# Redesigning a minibinder, one swap at a time

The target is the protein required for attachment to host cells, from Pseudomonadota.

Target sequence: MSNMIWVVVANRVTARIFATESPLGAIEEIETLLHPESRVREQSLVTDRSGRTERSSAGRQQSDPDTTHHERETSLFAAQVATTLGQARHAGRYGTLVLAAPPAFLGALRKALDAQTRSLVTLELDKDLVLLDVRALRTHFPERLVRAQV

Starting binder sequence: GPIREFEAEDGYILNVSIPDSKILELIILRPATVFWKGQKRPGHMAIVKYENKDGEIKRAVVMALDDPDTPELIVVAIFDEDGNVLYFDDNV

Predicted starting complex, target first:
């Protein structure tokens, strides 16, 4: 059984995955997932790798009056994150899972997770912490990341 | 606004500007897996703190694909200083 603890910090466009072997230790970011199509409005800032900058719209996300495009993309991203976590669980890469996300995305993620992966979730925070550096991020979680079994 | 250059630990060079805004600092720049048009693609994520034309402090999540044939940067999210989502606003 893996002693690795994974901490997933996500919202509908970004998931940042952190790992640690110690419940009291610092966490280290190991993987970052992006789903830009979940954003409500499309905006592009064009800068090539040579330092040239152009302002452009790379495309427009169109809202369908009968469906909300960003809601569909949010569900797809939750499924992508869940698949990543399920595959990592199957490979034995963690034994404990901690989640932080806005309530709507937590709901979508929980629906997408398989039962075995959900059973490893020991803590959920209903906060969007994606924007924080790792030092600030760590302060939002309990000093001990996993509960002690009695 | 002025172009800022940031280097990631893996050697990737981000050149970024935000119209009518001053980039104040880089919060994060690291490799990322980008789910784009149904495919997993290598890229980078940046989070930058900036001041817009009205003096408001915001943070932007910026995506870049590593593919040189797709050179544009995409702002995927904008947040206020309290962390509230600002509807992925066109105004930066």
């Amino acid at each position: 059984m893996s002693n690795m603890i994974w901490v997933v910090v996500a919202n509908r466009v970004t998931a940042r995955i952190f790992a640690t072997e110690s419940p009291l230790g610092a966490i280290e970011e190991i993987e970052t997932l992006l789903h830009p199509e979940s954003r409500v409005r499309e905006q592009s800032l064009v800068t090539d790798r040579s330092g040239r900058t152009e302002r452009s719209s790379a495309g427009r996300q169109q809202s369908d009056p009968d469906t909300t495009h960003h809601e569909r993309e949010t569900s797809l991203f939750a499924a992508q994150v869940a698949t990543t976590l399920g595959q990592a669980r199957h490979a034995g890469r963690y034994g404990t899972l901690v989640l932080a996300a806005p309530p709507a995305f937590l709901g979508a993620l929980r629906k997408a997770l398989d039962a075995q992966t959900r059973s490893l979730v020991t803590l959920e925070l209903d906060k969007d912490l994606v924007l924080l550096d790792v030092r600030a991020l760590r302060t939002h979680f309990p000093e001990r990341l996993v509960r002690a079994q009695v | 606004g002025p172009i800022r250059e940031f280097e990631a630990e893996d050697g990737y060079i981000l050149n970024v500007s935000i119209p009518d805004s001053k980039i104040l600092e880089l919060i994060i720049l690291r490799p990322a897996t980008v789910f784009w048009k149904g495919q997993k693609r290598p890229g980078h994520m940046a989070i930058v703190k900036y001041e817009n034309k009205d003096g408001e402090i915001k943070r932007a999540v910026v995506m870049a694909l590593d593919d040189p044939d797709t050179p544009e940067l995409i702002v995927v999210a904008i947040f206020d200083e309290d962390g509230n989502v600002l509807y992925f606003d066109d105004n930066v």

Every structure and every binding outcome described here was computed by a prediction model, and none was measured in a laboratory.

## F35Y

The first design changed Phe35, in the binder's third strand, to tyrosine. Phe35 lay against Leu33, His35, Phe77 and Gln80 of the target, while its backbone paired with the backbone of target Leu34. The swap keeps the aromatic ring and adds a hydroxyl group.

Of the two, the starting design and the F35Y variant, neither was predicted to be the better binder, so the starting design stayed in place. Tyr35 kept the backbone pairing and its packing on Leu33 and Gln80, but lost contact with His35 and Phe77. The preserved ring and backbone pairing may be why so little changed.

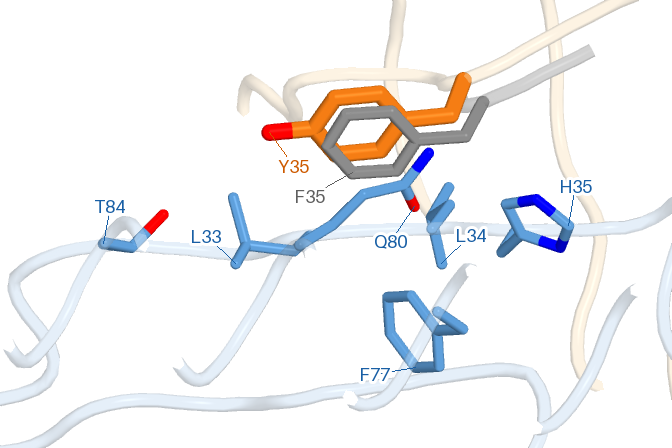
Close-up of F35Y, with the old side chain in gray, the new one in orange and target residues including Leu33, Leu34, His35, Phe77 and Gln80 in blue. The close-ups each come from a single predicted structure, whose polar contacts are dashed; only those that persist from model to model count as bonds in the text.

## N91Y

Asn91 sits in a loop near the end of the binder chain and made no steady contact with the target. This design replaced it with tyrosine, which is larger and aromatic.

When N91Y was modeled, the complex was predicted to be essentially unaffected, and the swap was not carried forward. Tyr91 did find a partner, settling against target Leu45. Meanwhile the binder's Phe88 gave up target Val13 and moved against target Arg41. One contact gained at the edge, with another traded nearby, probably amounted to little overall.

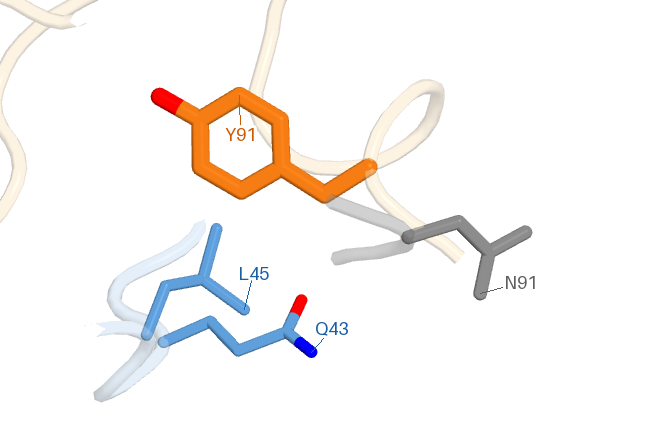
Close-up of N91Y beside target residues Gln43 and Leu45.

## V85I

Val85, in a loop, made only a fleeting contact with target Asp128. Isoleucine is the same kind of side chain with one more carbon.

The binder was altered by V85I, but its predicted grip on the target was kept as it was. The best design so far still had valine here. Ile85 had no steady contact with the target at all. Asp128 is charged and offers little to a greasy side chain, so there was probably not much to lose.

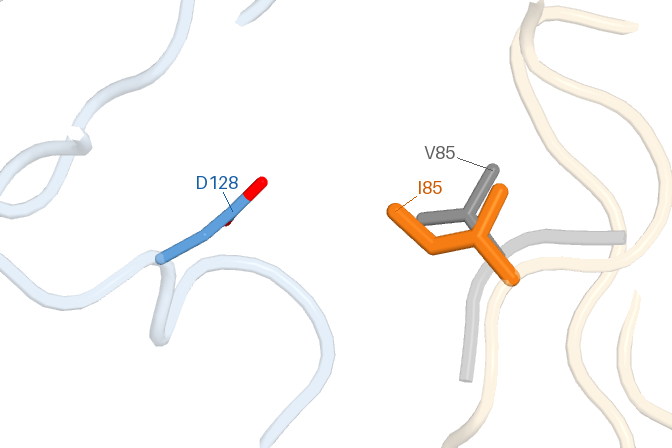
Close-up of V85I near target Asp128, with the old binder laid onto the new pose.

## A32P

Ala32 is a small residue in the third strand, resting on Thr32 and Leu34 of the target. On either side of it, the binder's strand pairs with a target strand, backbone to backbone. This design put proline at that position.

The A32P form was predicted to grip the target far less tightly, and alanine was kept. The model could not settle on a reliable arrangement of the two proteins, so there are no new contacts to read. A likely reason is that proline has no backbone N–H to offer and tends to disrupt strands.

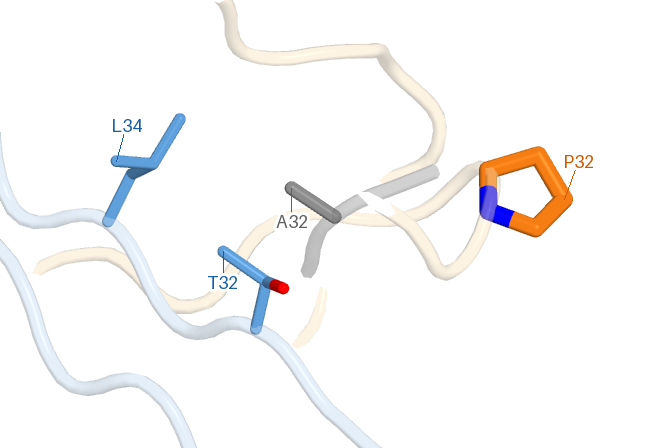
Close-up of A32P near target Thr32 and Leu34, with the variant laid onto the earlier design's pose.

## V76I

Val76, in the sixth strand, packed against target Pro36. The swap to isoleucine makes the side chain slightly larger and leaves it just as hydrophobic.

Let's talk about V76I: it was not predicted to change binding to any real degree, and valine stayed. Ile76 still packed on Pro36. Elsewhere, the binder's Arg30 lost a hydrogen bond to the backbone of target Glu29. The two side chains are so alike that a similar result is unsurprising.

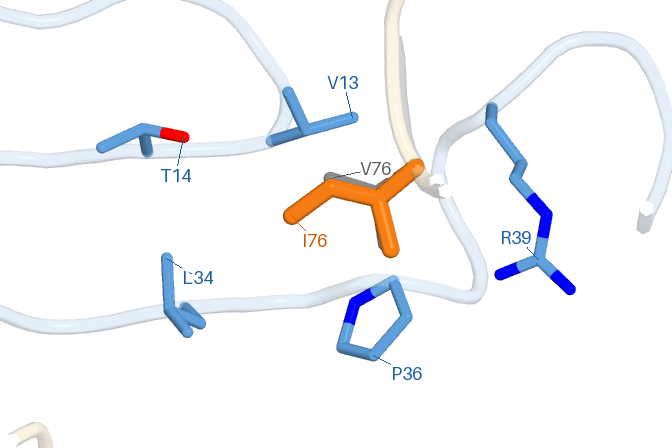
Close-up of V76I among target residues Val13, Thr14, Leu34, Pro36 and Arg39.

## F79Y

Phe79, also in the sixth strand, packed on target Leu131. Tyrosine keeps the ring and adds a hydroxyl that can form hydrogen bonds.

Introduced into the binder, F79Y gave a predicted affinity that was improved, and it became part of the best design so far. Tyr79 held on to Leu131, packed on target Asp128 as well, and formed hydrogen bonds with target Asn11 and Asp128. The added polar group, placed close to polar partners, probably accounts for the gain.

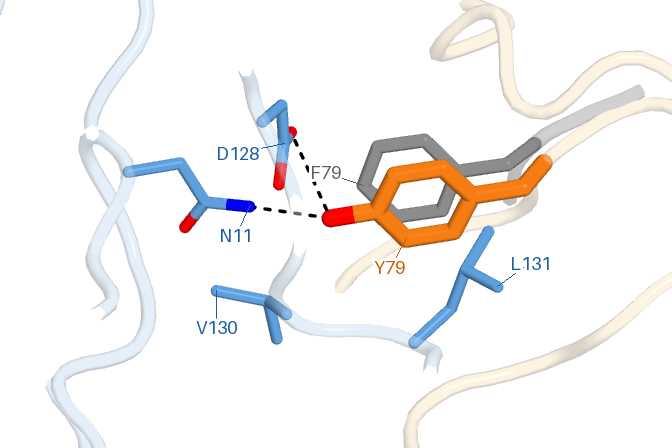
Close-up of F79Y with target residues Asn11, Asp128, Val130 and Leu131.

## V34Y

Val34 sits in the third strand, packed on Leu34 and Pro36 of the target. This design replaced it with tyrosine, which is much bulkier and carries a hydroxyl.

Of the two, the best design so far and the V34Y variant, the better predicted binder was the best design so far, which kept its valine. Tyr34 had only slight contact with target Leu34 and none with Pro36. The whole pose shifted, and the binder's Thr33, Lys37 and Val76 lost contacts with target Leu33, Glu37 and Pro36 in turn. Tyrosine's bulk may have been too much for this spot.

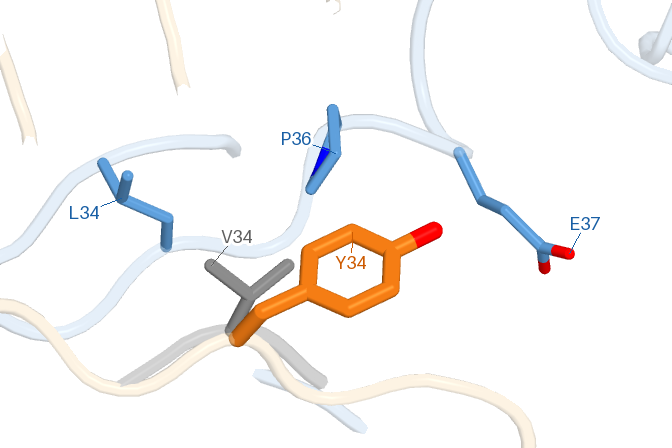
Close-up of V34Y with target residues Leu34, Pro36 and Glu37.

## E72S

Glu72, in the sixth strand, lay against Arg55 and Ser57 of the target. Serine is shorter and has no charge.

When E72S was modeled, the complex was predicted to be about as stable as before, and glutamate remained. Ser72 reached nothing steadily, though the backbone of the binder's Val75 gained a hydrogen bond to target Arg39. That new bond may have offset the loss, but the contacts alone cannot prove it.

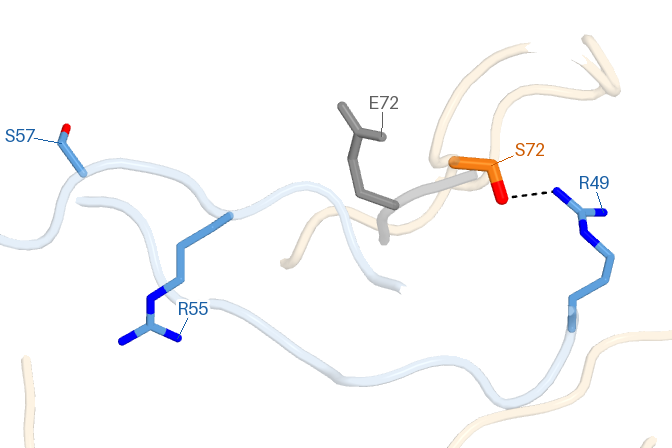
Close-up of E72S near target residues Arg49, Arg55 and Ser57.

## M45Y and M63T

This design made two swaps together. Met45, in the fourth strand, packed on Arg16, Thr32 and Leu34 of the target, and became tyrosine. Met63, in the fifth strand, packed on target Leu34 and Pro36, and became threonine, which is smaller and more polar.

The binder was altered by M45Y and M63T together, and its predicted grip on the target was tightened. Both swaps were carried forward. Tyr45 kept all of Met45's packing and added hydrogen bonds to target Arg16 and Glu29. Thr63 kept Leu34 but lost Pro36. The pose shifted, and the binder's Ile18 and Arg30 each gave up a contact. Tyr45's new bonds are a plausible source of the gain, but since the two swaps were never tried apart, the credit can't be divided.

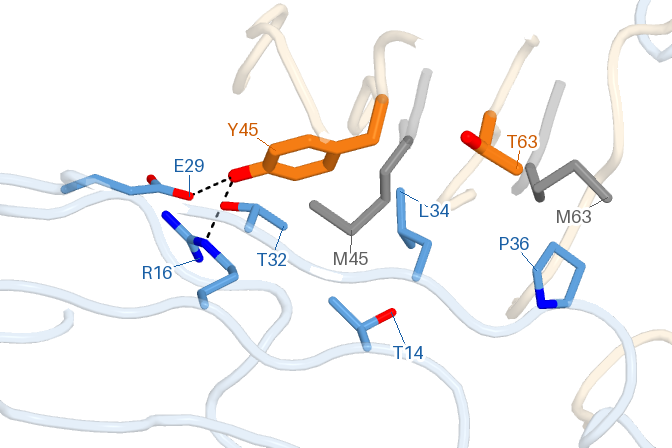
Close-up of M45Y and M63T with target residues Thr14, Arg16, Glu29, Thr32, Leu34 and Pro36.

## V34W

This design returned to Val34, which still packed on target Leu34 and Pro36, and replaced it with tryptophan, the largest of the natural side chains.

The V34W form was predicted to grip the target far less tightly, so valine stayed. Trp34 kept Pro36 but lost Leu34. In the shifted pose, the binder's Phe35 came away from target Phe77, while its Leu73 picked up target Val46 and Thr47. Excess size is again the likely problem.

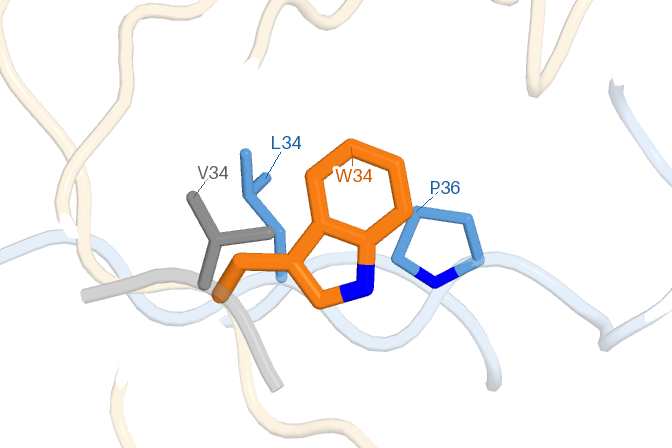
Close-up of V34W with target residues Leu34 and Pro36.

## V34Y, on the updated binder

Tyrosine at position 34 was then tried again, now alongside Tyr45, Thr63 and Tyr79. Val34 had the same two target neighbors, Leu34 and Pro36.

Let's talk about V34Y in this setting: it was predicted to hurt binding, and it was not kept. This time Tyr34 packed on both Leu34 and Pro36. The shifted pose even gained contacts from the binder's Tyr87 and Asp89, including a salt bridge from Asp89 to target Arg12. Against that, the binder's Thr33, Phe35 and Ile74 lost packing on target Leu33, His35 and Pro36. Fitting in the larger side chain may have disturbed its neighbors, though the contacts don't settle the matter.

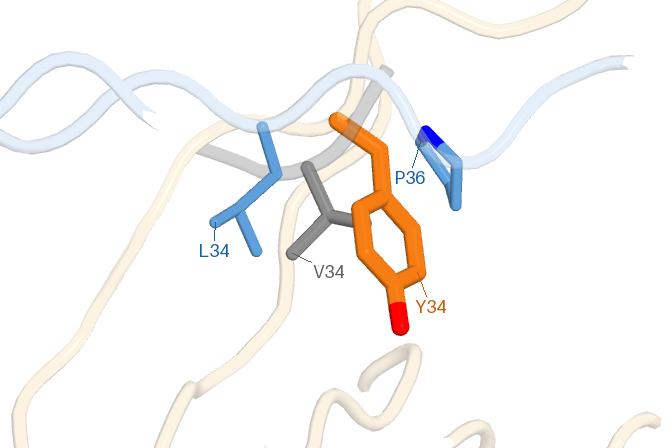
Close-up of V34Y on the updated binder, with target residues Leu34 and Pro36.

## R30M

Arg30, at the start of the third strand, formed a salt bridge with target Glu29, hydrogen-bonded to that residue's backbone and packed against it. Methionine is also long and flexible, but has no charge.

Introduced into the binder, R30M gave a predicted affinity that was conserved, and arginine stayed in the best design so far. Met30 still packed on Glu29, but the salt bridge and hydrogen bond were gone and the pose had shifted. Losing a charge pair might be expected to cost more. The remaining packing may have helped, but the contacts do not fully explain the result.

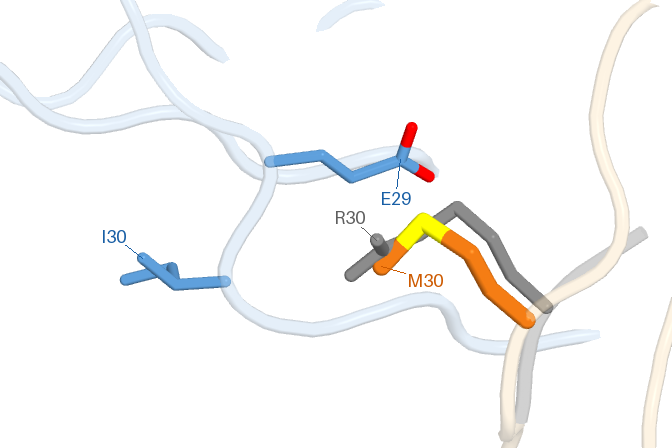
Close-up of R30M with target residues Glu29 and Ile30.

## A32R

Here Ala32, packed on target Thr32, was exchanged for arginine, which is long and positively charged.

Of the two, the best design so far and the A32R variant, the better predicted binder was the best design so far, by a wide margin. Alanine was kept. Once more the model gave no dependable arrangement, so Arg32's contacts can't be described. A long, charged side chain is probably a poor replacement for a small one in the middle of this strand.

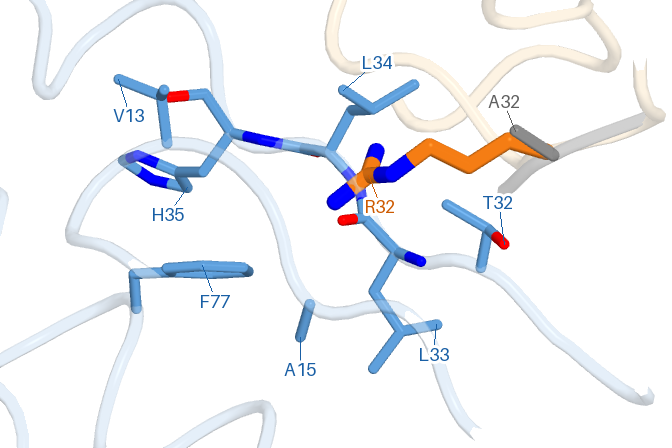
Close-up of A32R near target residues including Thr32, Leu33 and Leu34, with the variant laid onto the earlier design's pose.

## L86P

Leu86, in the seventh strand, had no steady contact with the target. The swap put proline there.

When L86P was modeled, the complex was predicted to be largely unaffected, and leucine remained. Pro86 made no steady contact either. The pose shifted and the binder's Tyr79 stopped packing on target Asp128. Position 86 lies away from the main contacts, which may be why proline was tolerated.

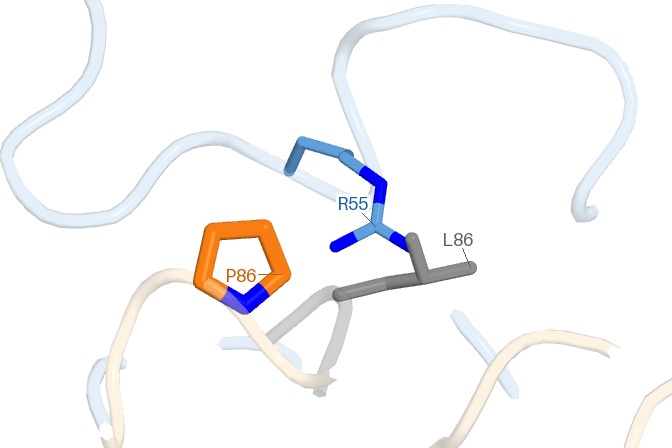
Close-up of L86P near target Arg55, with the old binder laid onto the new pose.

## V34N

This design changed Val34 to asparagine, which is close to valine in size but polar. Val34 was still packed on target Leu34 and Pro36.

The binder was altered by V34N, and its predicted grip on the target was loosened, so valine stayed. Asn34 kept Leu34 but lost Pro36. The binder's Phe35 also came away from target His35 and Phe77, and its Val76 from Pro36. A polar amide is likely a weaker match for this greasy patch.

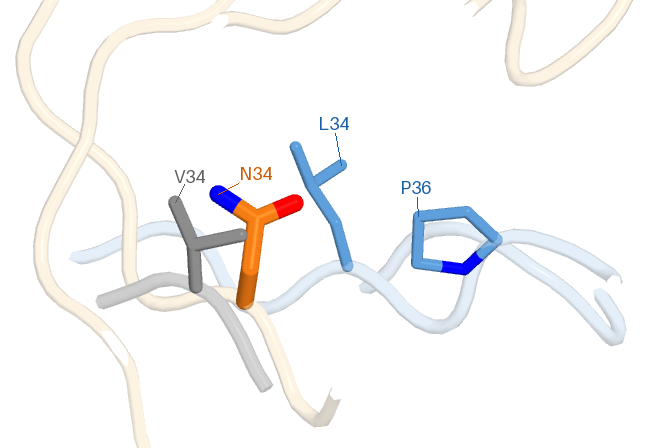
Close-up of V34N with target residues Leu34 and Pro36.

## P71N

Pro71 is in the sixth strand. It had touched target Asp48 in the starting design, but made no steady contact in the best design so far. Asparagine is polar and frees the backbone from proline's ring.

The P71N form was predicted to grip the target more tightly, and the swap was carried forward. Asn71 touched nothing steadily itself. Instead the pose shifted: the binder's Val61, Thr63 and Tyr79 gained packing on target Leu131, Pro36 and Val13, while Ile74 and Val76 lost theirs. The effect appears to be indirect, and the contacts don't show how it arises.

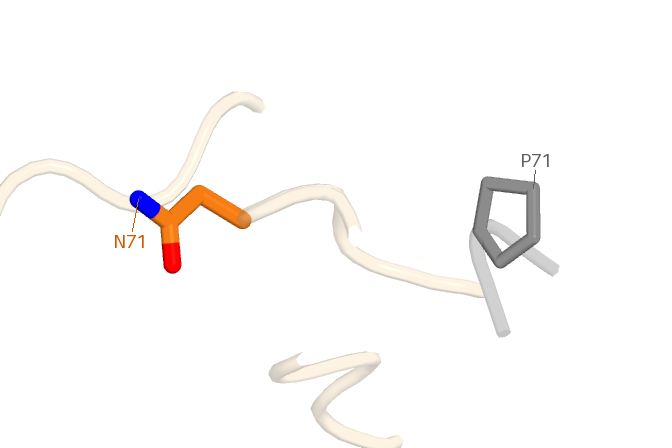
Close-up of P71N, with the old binder laid onto the new pose and no target residue near enough to be drawn.

## The best design

The best design overall carries F79Y, M45Y, M63T and P71N, and is predicted to bind far better than the starting one.

Final binder sequence: GPIREFEAEDGYILNVSIPDSKILELIILRPATVFWKGQKRPGHYAIVKYENKDGEIKRAVVTALDDPDTNELIVVAIYDEDGNVLYFDDNV

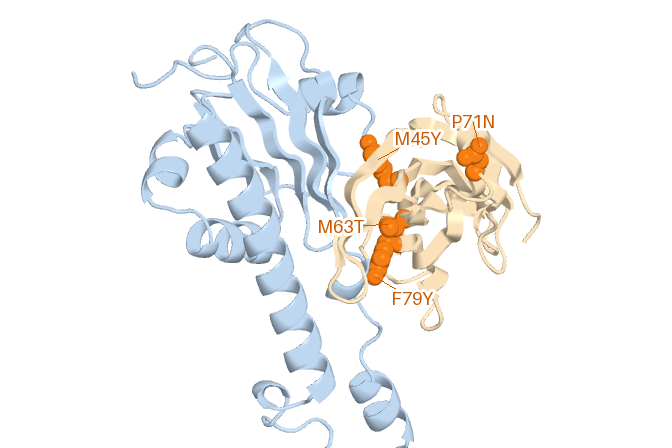
The whole final complex, with the target in pale blue, the binder in pale orange and the side chains that differ from the start as orange spheres.

## What this target wants from a binder

The predictions favor a binder whose third strand pairs with the target strand running through Leu33 and Leu34. Thr33 and Phe35 of the binder supply that backbone pairing. Position 32 should stay small, since proline and arginine both fared far worse there. Position 34 favors a compact, greasy side chain against target Leu34 and Pro36: tyrosine, tryptophan and asparagine all lost ground. Position 35 wants an aromatic ring, with phenylalanine and tyrosine ranking about equal.

Around that core, tyrosines that combine packing with hydrogen bonds look useful. Tyrosine beat phenylalanine at position 79, although its partners changed as the pose moved, and in the final model it bonds to the backbone of target Pro36. Tyrosine at 45 reaches target Arg16 and Glu29, but its benefit was only seen together with threonine at 63. Asparagine at 71 helped without touching the target, for reasons that remain unclear.

Arginine at 30 forms a salt bridge with target Glu29, yet methionine did about as well, so that charge looks optional. The single swaps tried at 72, 76, 85, 86 and 91 made little difference. What the predictions most clearly advise against is bulk or polarity at 34, and proline or a long charged side chain at 32.